The target is an S1 RNA-binding domain-containing protein from Actinomycetes.

Target sequence: MTYPPLSQTLKDFLATLRRGEERSGVVTSIERFGVFVDLDGAPEPSVGFIPPPEVSWKWISSCDEVVTAGQRVTAAVLGVDTQMRGQAVLSLIALQPNPWLAWVDRIGSVLRGPVTKQVPFGIFVSVDDGMDGLIHNSELAQLGIEHNIQVGDELTVQIAEVEPAMRRIRLSLPARGTA

Starting binder: MSYIYSEEELQKIIDELKETYPDFSESERKMIDFGIEQYSKLNNPKKSKKEKKEIIDRLMKFLEDLPPNDWQDQALWKFLWVVKFKLLDSLDEE

Structure prediction before any mutation:
Amino acid sequence: MTYPPLSQTLKDFLATLRRGEERSGVVTSIERFGVFVDLDGAPEPSVGFIPPPEVSWKWISSCDEVVTAGQRVTAAVLGVDTQMRGQAVLSLIALQPNPWLAWVDRIGSVLRGPVTKQVPFGIFVSVDDGMDGLIHNSELAQLGIEHNIQVGDELTVQIAEVEPAMRRIRLSLPARGTA
Amino acid sequence: MSYIYSEEELQKIIDELKETYPDFSESERKMIDFGIEQYSKLNNPKKSKKEKKEIIDRLMKFLEDLPPNDWQDQALWKFLWVVKFKLLDSLDEE
């Protein structure tokens, strides 16, 4: 599809936005691919757009778990599109503390959680609501248990590494040796 | 003209994608390859505005189809979004 020409007034508004600025507005619609926002001071409706990874730090299945139409929000500007869609791209989470930071202090801790997903390089285990960690296949192979693990199994795991910016928790198995 | 991440943050994302590359689906691996190619060629003076817009449109369509909040897909999503923004910025300079 072609993009309609953008008004000069909209281009001028978008040009006033700087990365990292806080802007406020009202959620107008919630789609599978993101959230539209009427930005305060914008010359047109729904100029703001929040992509799903910027709606919530934690995993969600739908953006309407976090926001509702008509809700007033404050978000940071990530960037603008003055050439095609005429949008300001926004982040809710840029203004929130990163919950992975708290897990750095928990390296070495042991917890139980269910296997949530199997992938070719390992398994994901839930460590908290909306937060998974990864046990890599190399860890599983050392202990000889990788063939018996199913989605939904409860595992005892240890926090091995945390990379908060990448929303990454690496898990290990606390048991020694293999059978 | 705005960028989502610093060059250092972007390099960490690229390194993560390369480390985990075999673990992506075939369609995701193709988009990683495409994105890395477009990133390496951002300053190519031979690309027309039309070509850049076609690339941006391809990136946007793929991004709209990705499930949100898969932690592997978040790195891929972030990378492709940055490539998109850098291409958009280059249109403003022309």

All structures and outcomes here are computed predictions, with no experimental confirmation.

## Mutant 1

Consider a binder with aspartate in place of Glu16 and histidine in place of Asp70. Glu16 touches target Met166 and forms a salt bridge with Arg168, while Asp70 pairs with target Lys117. Do these mutations raise, lower or preserve predicted binding?

Result: They raise it, and this mutant becomes the baseline for further mutations. Asp16 keeps the salt bridge and stays near the like charge of target Glu163, but leaves Met166. His70 only grazes target Lys117, Phe121 and Phe124. These contacts do not explain the gain.

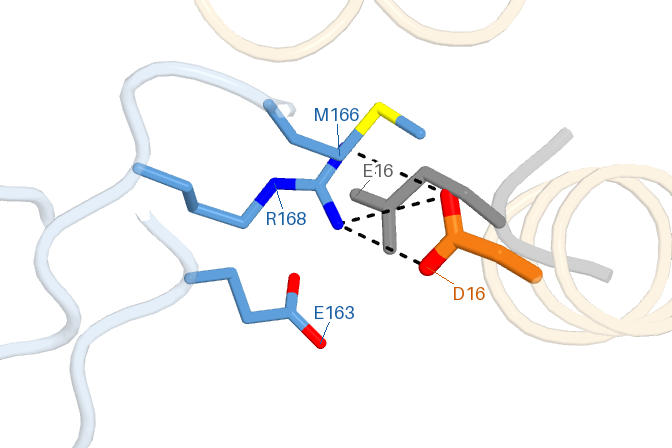
Aspartate (orange) in place of Glu16 (gray), with target Glu163, Met166 and Arg168 (blue). These views use one predicted model apiece and draw its polar contacts as dashes; the text counts only contacts that most of the models share.

## Mutant 2

Binder Asn69 touches target Trp59 and hydrogen-bonds to Arg167; binder Gln72 lies against target Phe121. What is the net effect of lysine in place of Asn69 and leucine in place of Gln72?

Result: Essentially none is predicted, so the baseline stays. Lys69 loses the hydrogen bond and only brushes Trp59, suggesting those contacts matter little. Leu72 still meets Phe121.

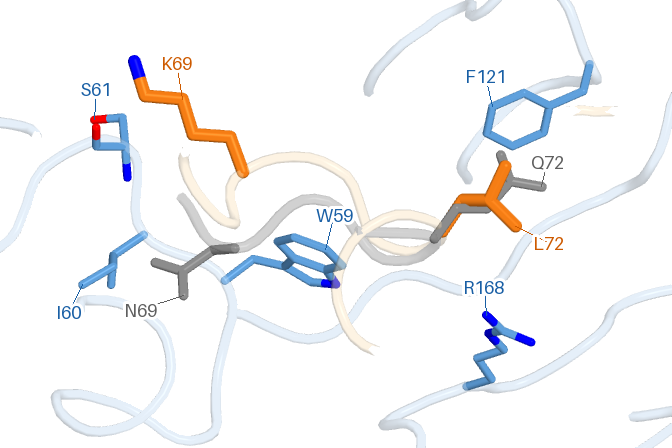
Lysine at 69 and leucine at 72, with target Trp59 and Phe121.

## Mutant 3

Binder Tyr3 contacts target Glu54 and Leu78, binder Asp57 hydrogen-bonds to the target's own Tyr3, and binder Trp77 covers target Pro51, Pro53 and Glu54. Do valine in place of Tyr3, lysine in place of Asp57 and tyrosine in place of Trp77 compromise recognition?

Result: No, predicted recognition is about the same, and the baseline stands. Val3 still touches Leu78, Lys57 bonds to the backbone of target Met1, and Tyr77 covers both prolines, perhaps an even trade.

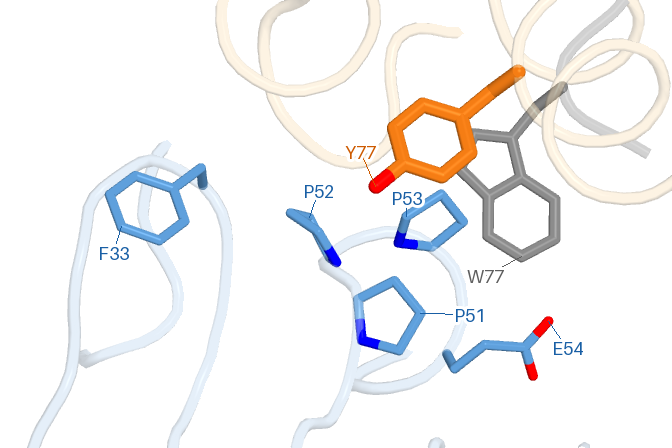
Tyrosine in place of Trp77, with target Pro51, Pro53 and Glu54.

## Mutant 4

Binder Lys78 bonds to the backbone of target Ala165, binder Asp89 pairs with target Arg19, and binder Glu94 has no lasting partner. Do histidine in place of Lys78, proline in place of Asp89 and histidine in place of Glu94 tighten or loosen the modelled complex?

Result: They loosen it greatly and are dropped. The binder cannot be placed reliably, so its contacts are unknown. Proline, which removes a charge and may disrupt the fourth helix, is one suspect.

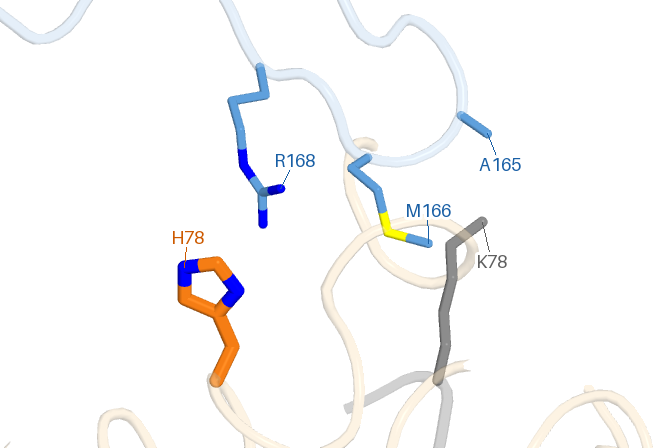
Histidine in place of Lys78, overlaid on the baseline pose, with target Ala165, Met166 and Arg168.

## Mutant 5

Ile56, in the binder's third helix, rests against target Met84, while binder Glu94 remains unengaged. Can you tell whether glutamine in place of Ile56 and threonine in place of Glu94 improve affinity?

Result: Predicted affinity drops sharply, and the baseline stays. Again no dependable pose emerges. Polar glutamine probably suits the greasy Met84 poorly, although a role for Glu94 cannot be excluded.

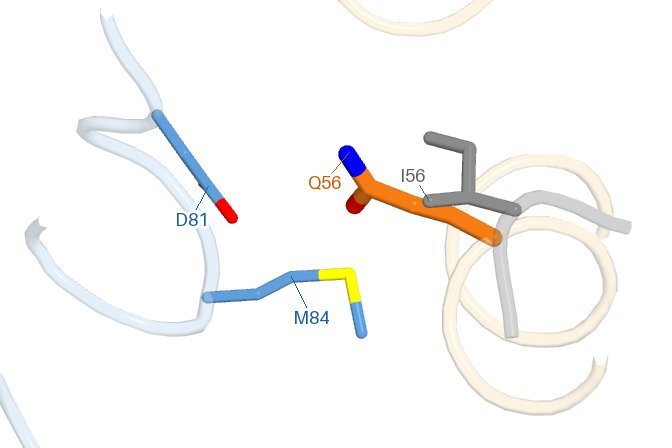
Glutamine in place of Ile56, with target Asp81 and Met84.

## Mutant 6

In the binder's fourth helix, Ala75 skims target Met166 and Arg168, and Leu88 touches target Asp81. What do methionine in place of Ala75 and phenylalanine in place of Leu88 do to binding?

Result: They greatly weaken predicted binding and are discarded. Met75 finds no stable partner, Phe88 touches target Asp81 and Met84, and the binder shifts. The added bulk may keep the helix from seating well.

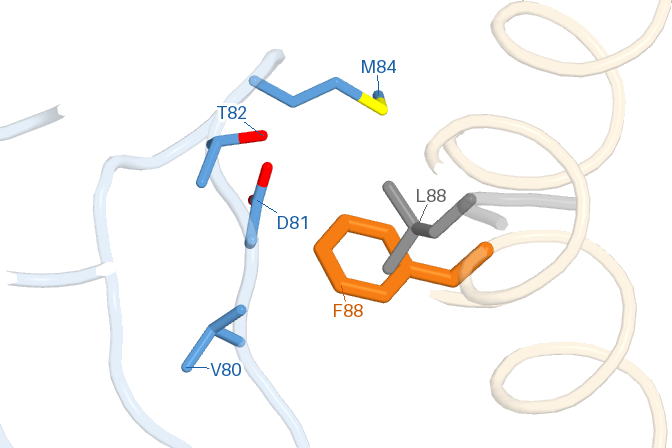
Phenylalanine in place of Leu88, with target Asp81 and Met84.

## Mutant 7

Consider tyrosine in place of Trp77 and phenylalanine in place of Trp81, one helical turn apart. Trp77 covers target Pro51, Pro53 and Glu54; Trp81 meets target Pro51 and Val89. Does the pair raise, lower or preserve predicted binding?

Result: It raises it, giving a new baseline. The binder moves, Tyr77 adds a hydrogen bond to target Glu54, and Phe81 meets target Leu78 and Val89. Smaller rings may fit this largely nonpolar surface better, though neither mutation is tested alone.

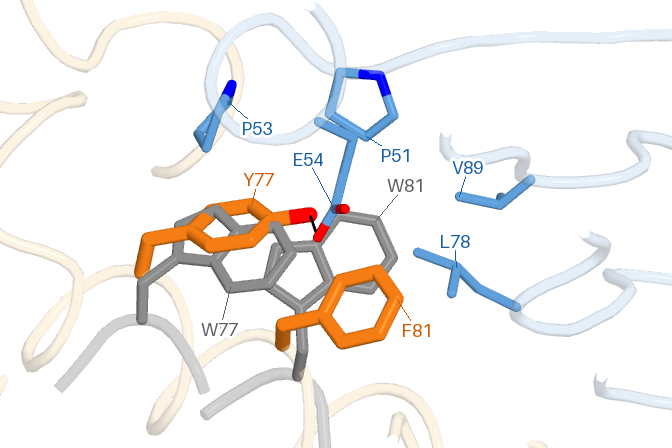
Tyrosine at 77 and phenylalanine at 81, with target Pro51, Pro53, Glu54, Leu78 and Val89.

## Mutant 8

Binder Met1 touches target Trp57, binder Met60 lies against target Tyr3, Met84 and Arg85, and binder Asp65 pairs with target Arg32. What is the net effect of serine in place of Met1 and glutamate in place of both Met60 and Asp65?

Result: A net loss in predicted binding, so the baseline holds. Glu60 pairs with Arg85 but gives up Tyr3 and Met84 and nears the negative target Asp81. Glu65 scarcely reaches Arg32, and Ser1 leaves Trp57. The pose changes too, and these costs may together outweigh the new salt bridge.

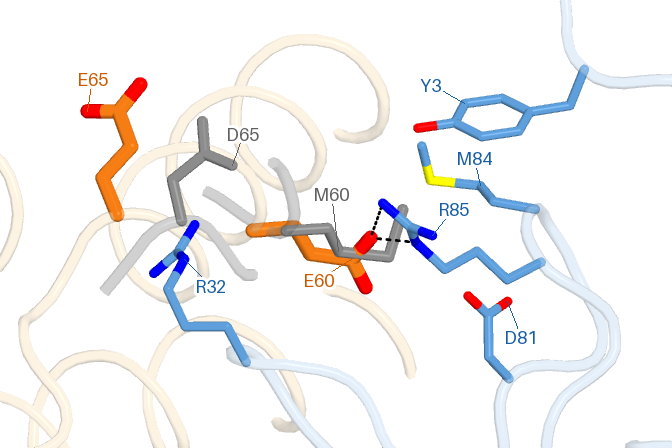
Glutamate at 60 and 65, with target Tyr3, Arg32, Asp81, Met84 and Arg85.

## Mutant 9

Binder Gln74 leans on target Arg167, and binder Phe81 on target Leu78 and Val89. Do tyrosine in place of Gln74 and proline in place of Phe81 compromise recognition?

Result: Yes, predicted recognition suffers severely, and the baseline stays. Tyr74 still touches Arg167, but Pro81 makes no lasting contact. Proline is the likelier cause, since it removes a hydrophobic ring and cannot donate the backbone hydrogen bond a helix needs.

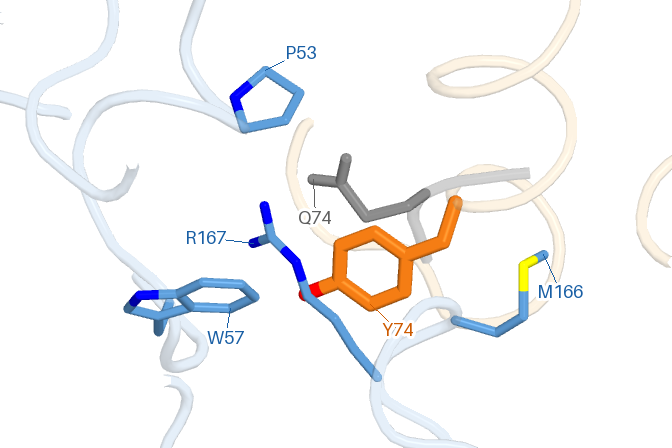
Tyrosine in place of Gln74, with target Pro53, Trp57, Met166 and Arg167.

## Mutant 10

Binder Gln74 touches target Arg167, while binder Asp92 hydrogen-bonds to target Thr82 and Gln83. Do leucine in place of Gln74 and glutamate in place of Asp92 tighten or loosen the modelled complex?

Result: Neither, so the baseline remains. Leu74 adds contacts with target Pro53 and Met166, while Glu92 loses the hydrogen bond to Gln83. Gains and losses may cancel as the binder shifts.

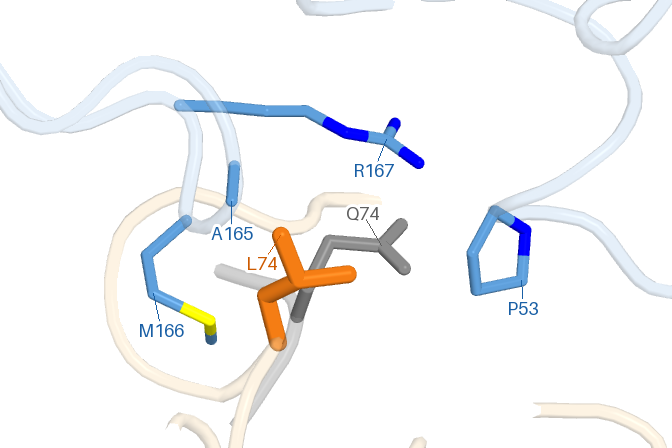
Leucine in place of Gln74, with target Pro53, Met166 and Arg167.

## Mutant 11

Binder Tyr3 touches target Leu78, binder Asp57 bonds to target Tyr3, and binder Gln72 now bonds to the backbone of target Trp59. Would you expect valine in place of Tyr3, lysine in place of Asp57 and leucine in place of Gln72 to improve affinity?

Result: No, predicted affinity drops, and the mutant is set aside. Val3 hardly reaches Leu78, Lys57 bonds instead to target Met1's backbone, and Leu72 moves to target Phe121. Each mutation has appeared in a neutral mutant, so the cost probably depends on the combination or the baseline.

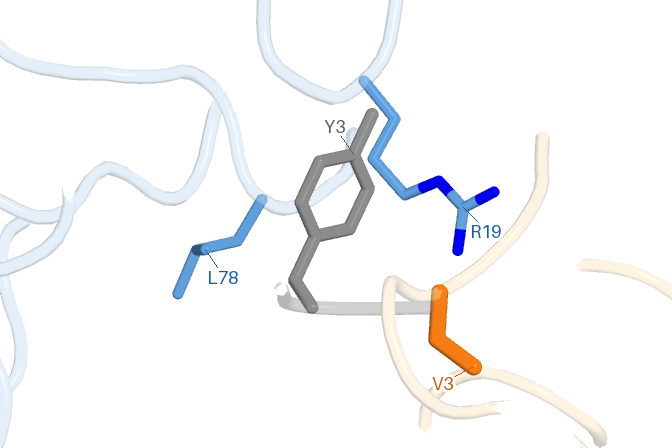
Valine in place of binder Tyr3, with target Arg19 and Leu78.

## Mutant 12

Binder Pro68 touches target Ser61, binder Gln74 meets target Arg167, and binder Phe85 covers target Gly79, Val80 and Val89. What do valine in place of Pro68, leucine in place of Gln74 and methionine in place of Phe85 do to binding?

Result: They strengthen predicted binding, and all three join the baseline. In a shifted pose, Val68 meets target Pro53, Leu74 nestles among target Pro53, Trp59, Met166 and Arg167, and Met85 keeps Gly79 and Val89. A fuller hydrophobic cluster plausibly helps, but Leu74 also appears in the neutral mutant 10 and may not suffice alone.

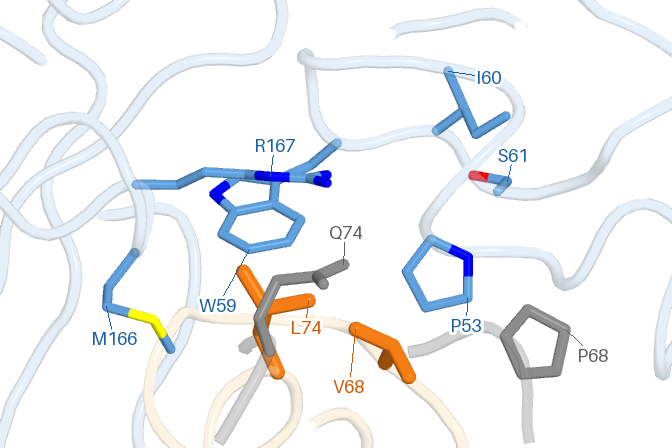
Leucine at 74 and valine at 68, with target Pro53, Trp59, Ser61, Met166 and Arg167.

## Mutant 13

Consider glutamate in place of each of Met60, Asp65 and Pro67. Met60 touches target Tyr3, Met84 and Arg85, Asp65 pairs with target Arg32, and Pro67 has no regular partner. Does this raise, lower or preserve predicted binding?

Result: It preserves it, leaving the baseline unchanged. Glu60 bonds to target Tyr3 and pairs with Arg85, Glu65 keeps the Arg32 bridge, and Glu67 stays free. The Tyr3 bond and Arg32 bridge, both absent in mutant 8, may explain the difference.

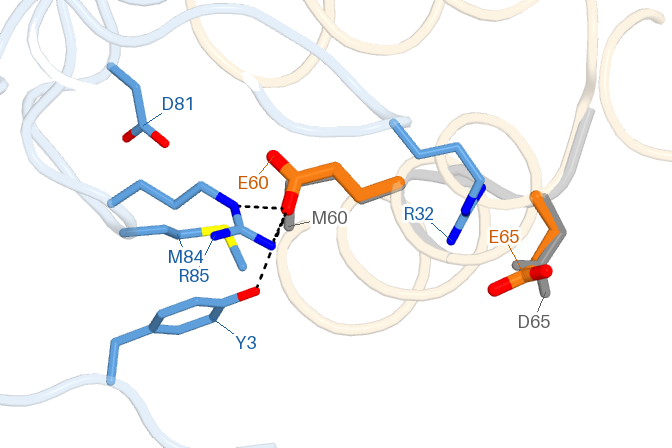
Glutamate at 60 and 65, with target Tyr3, Arg32, Met84 and Arg85.

## Mutant 14

Binder Tyr3 hydrogen-bonds to target Glu54 and touches Leu78, while binder Gln72 lies against target Phe121. What is the net effect of valine in place of Tyr3 and leucine in place of Gln72?

Result: No net effect is predicted, and neither mutation is kept. Val3 loses steady contact, while Leu72 retains Phe121. The tyrosine's contacts seem dispensable in this baseline.

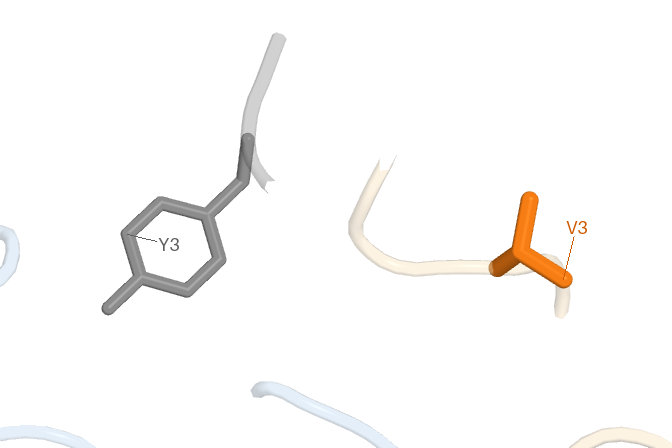
Valine in place of binder Tyr3, with no target residue near enough to draw.

## Mutant 15

Binder Tyr3 again contacts target Glu54 and Leu78; Ser27, in the binder's second helix, has no consistent target contact. Do valine in place of Tyr3 and lysine in place of Ser27 compromise recognition?

Result: No, predicted recognition holds steady, as does the baseline. Val3 just brushes target Arg19 and Lys27 finds no partner, suggesting both positions are peripheral.

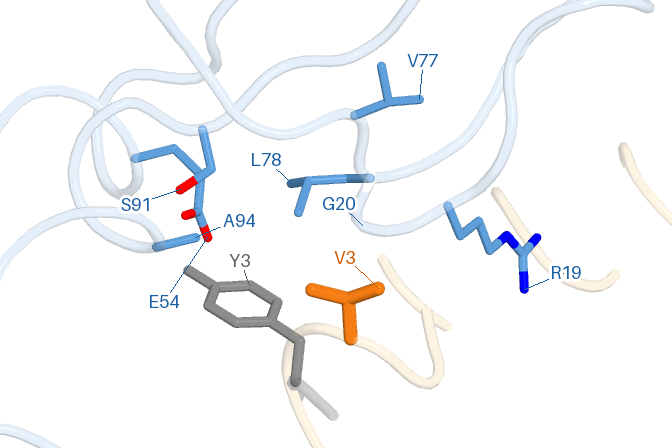
Valine in place of binder Tyr3, with target Arg19, Glu54 and Leu78.

## What this target wants

The best design is mutant 12, predicted to bind far better than the start. It carries Asp16, Val68, His70, Leu74, Tyr77, Phe81 and Met85.

Final binder: MSYIYSEEELQKIIDDLKETYPDFSESERKMIDFGIEQYSKLNNPKKSKKEKKEIIDRLMKFLEDLPVNHWQDLALYKFLFVVKMKLLDSLDEE

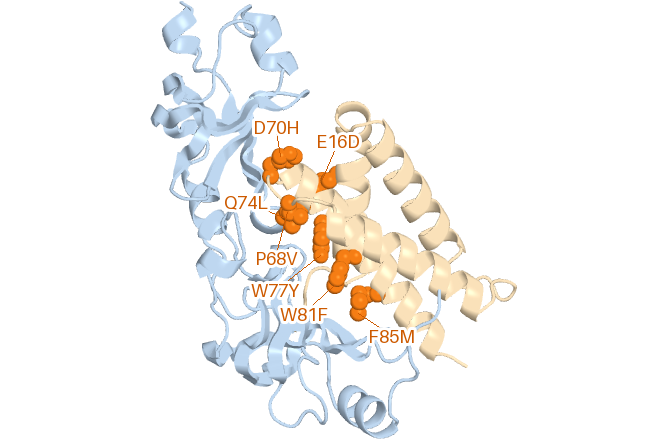
The final complex, with the target pale blue, the binder pale orange and the mutated side chains as orange spheres.

The predictions favor a hydrophobic face along the binder's fourth helix: leucine at 74 among target Pro53, Trp59 and Met166, single aromatic rings at 77 and 81 over target Pro51, Pro53 and Val89, and a nonpolar residue at 85 beside target Gly79. Valine at loop position 68 extends this face, and binder Ile56 supplies a nonpolar partner for target Met84. Because the mutations come in groups, these preferences are inferences.

Around that core, the favored model pairs binder Glu64, Asp65 and Asp89 with target Arg85, Arg32 and Arg19, respectively, while binder Asp57, Lys78 and Asp92 provide hydrogen bonds. Binder positions 3, 60 and 72 tolerate change in some settings.

The predictions argue against proline within the fourth helix, added bulk at 75 and 88 together, and probably a polar residue at 56.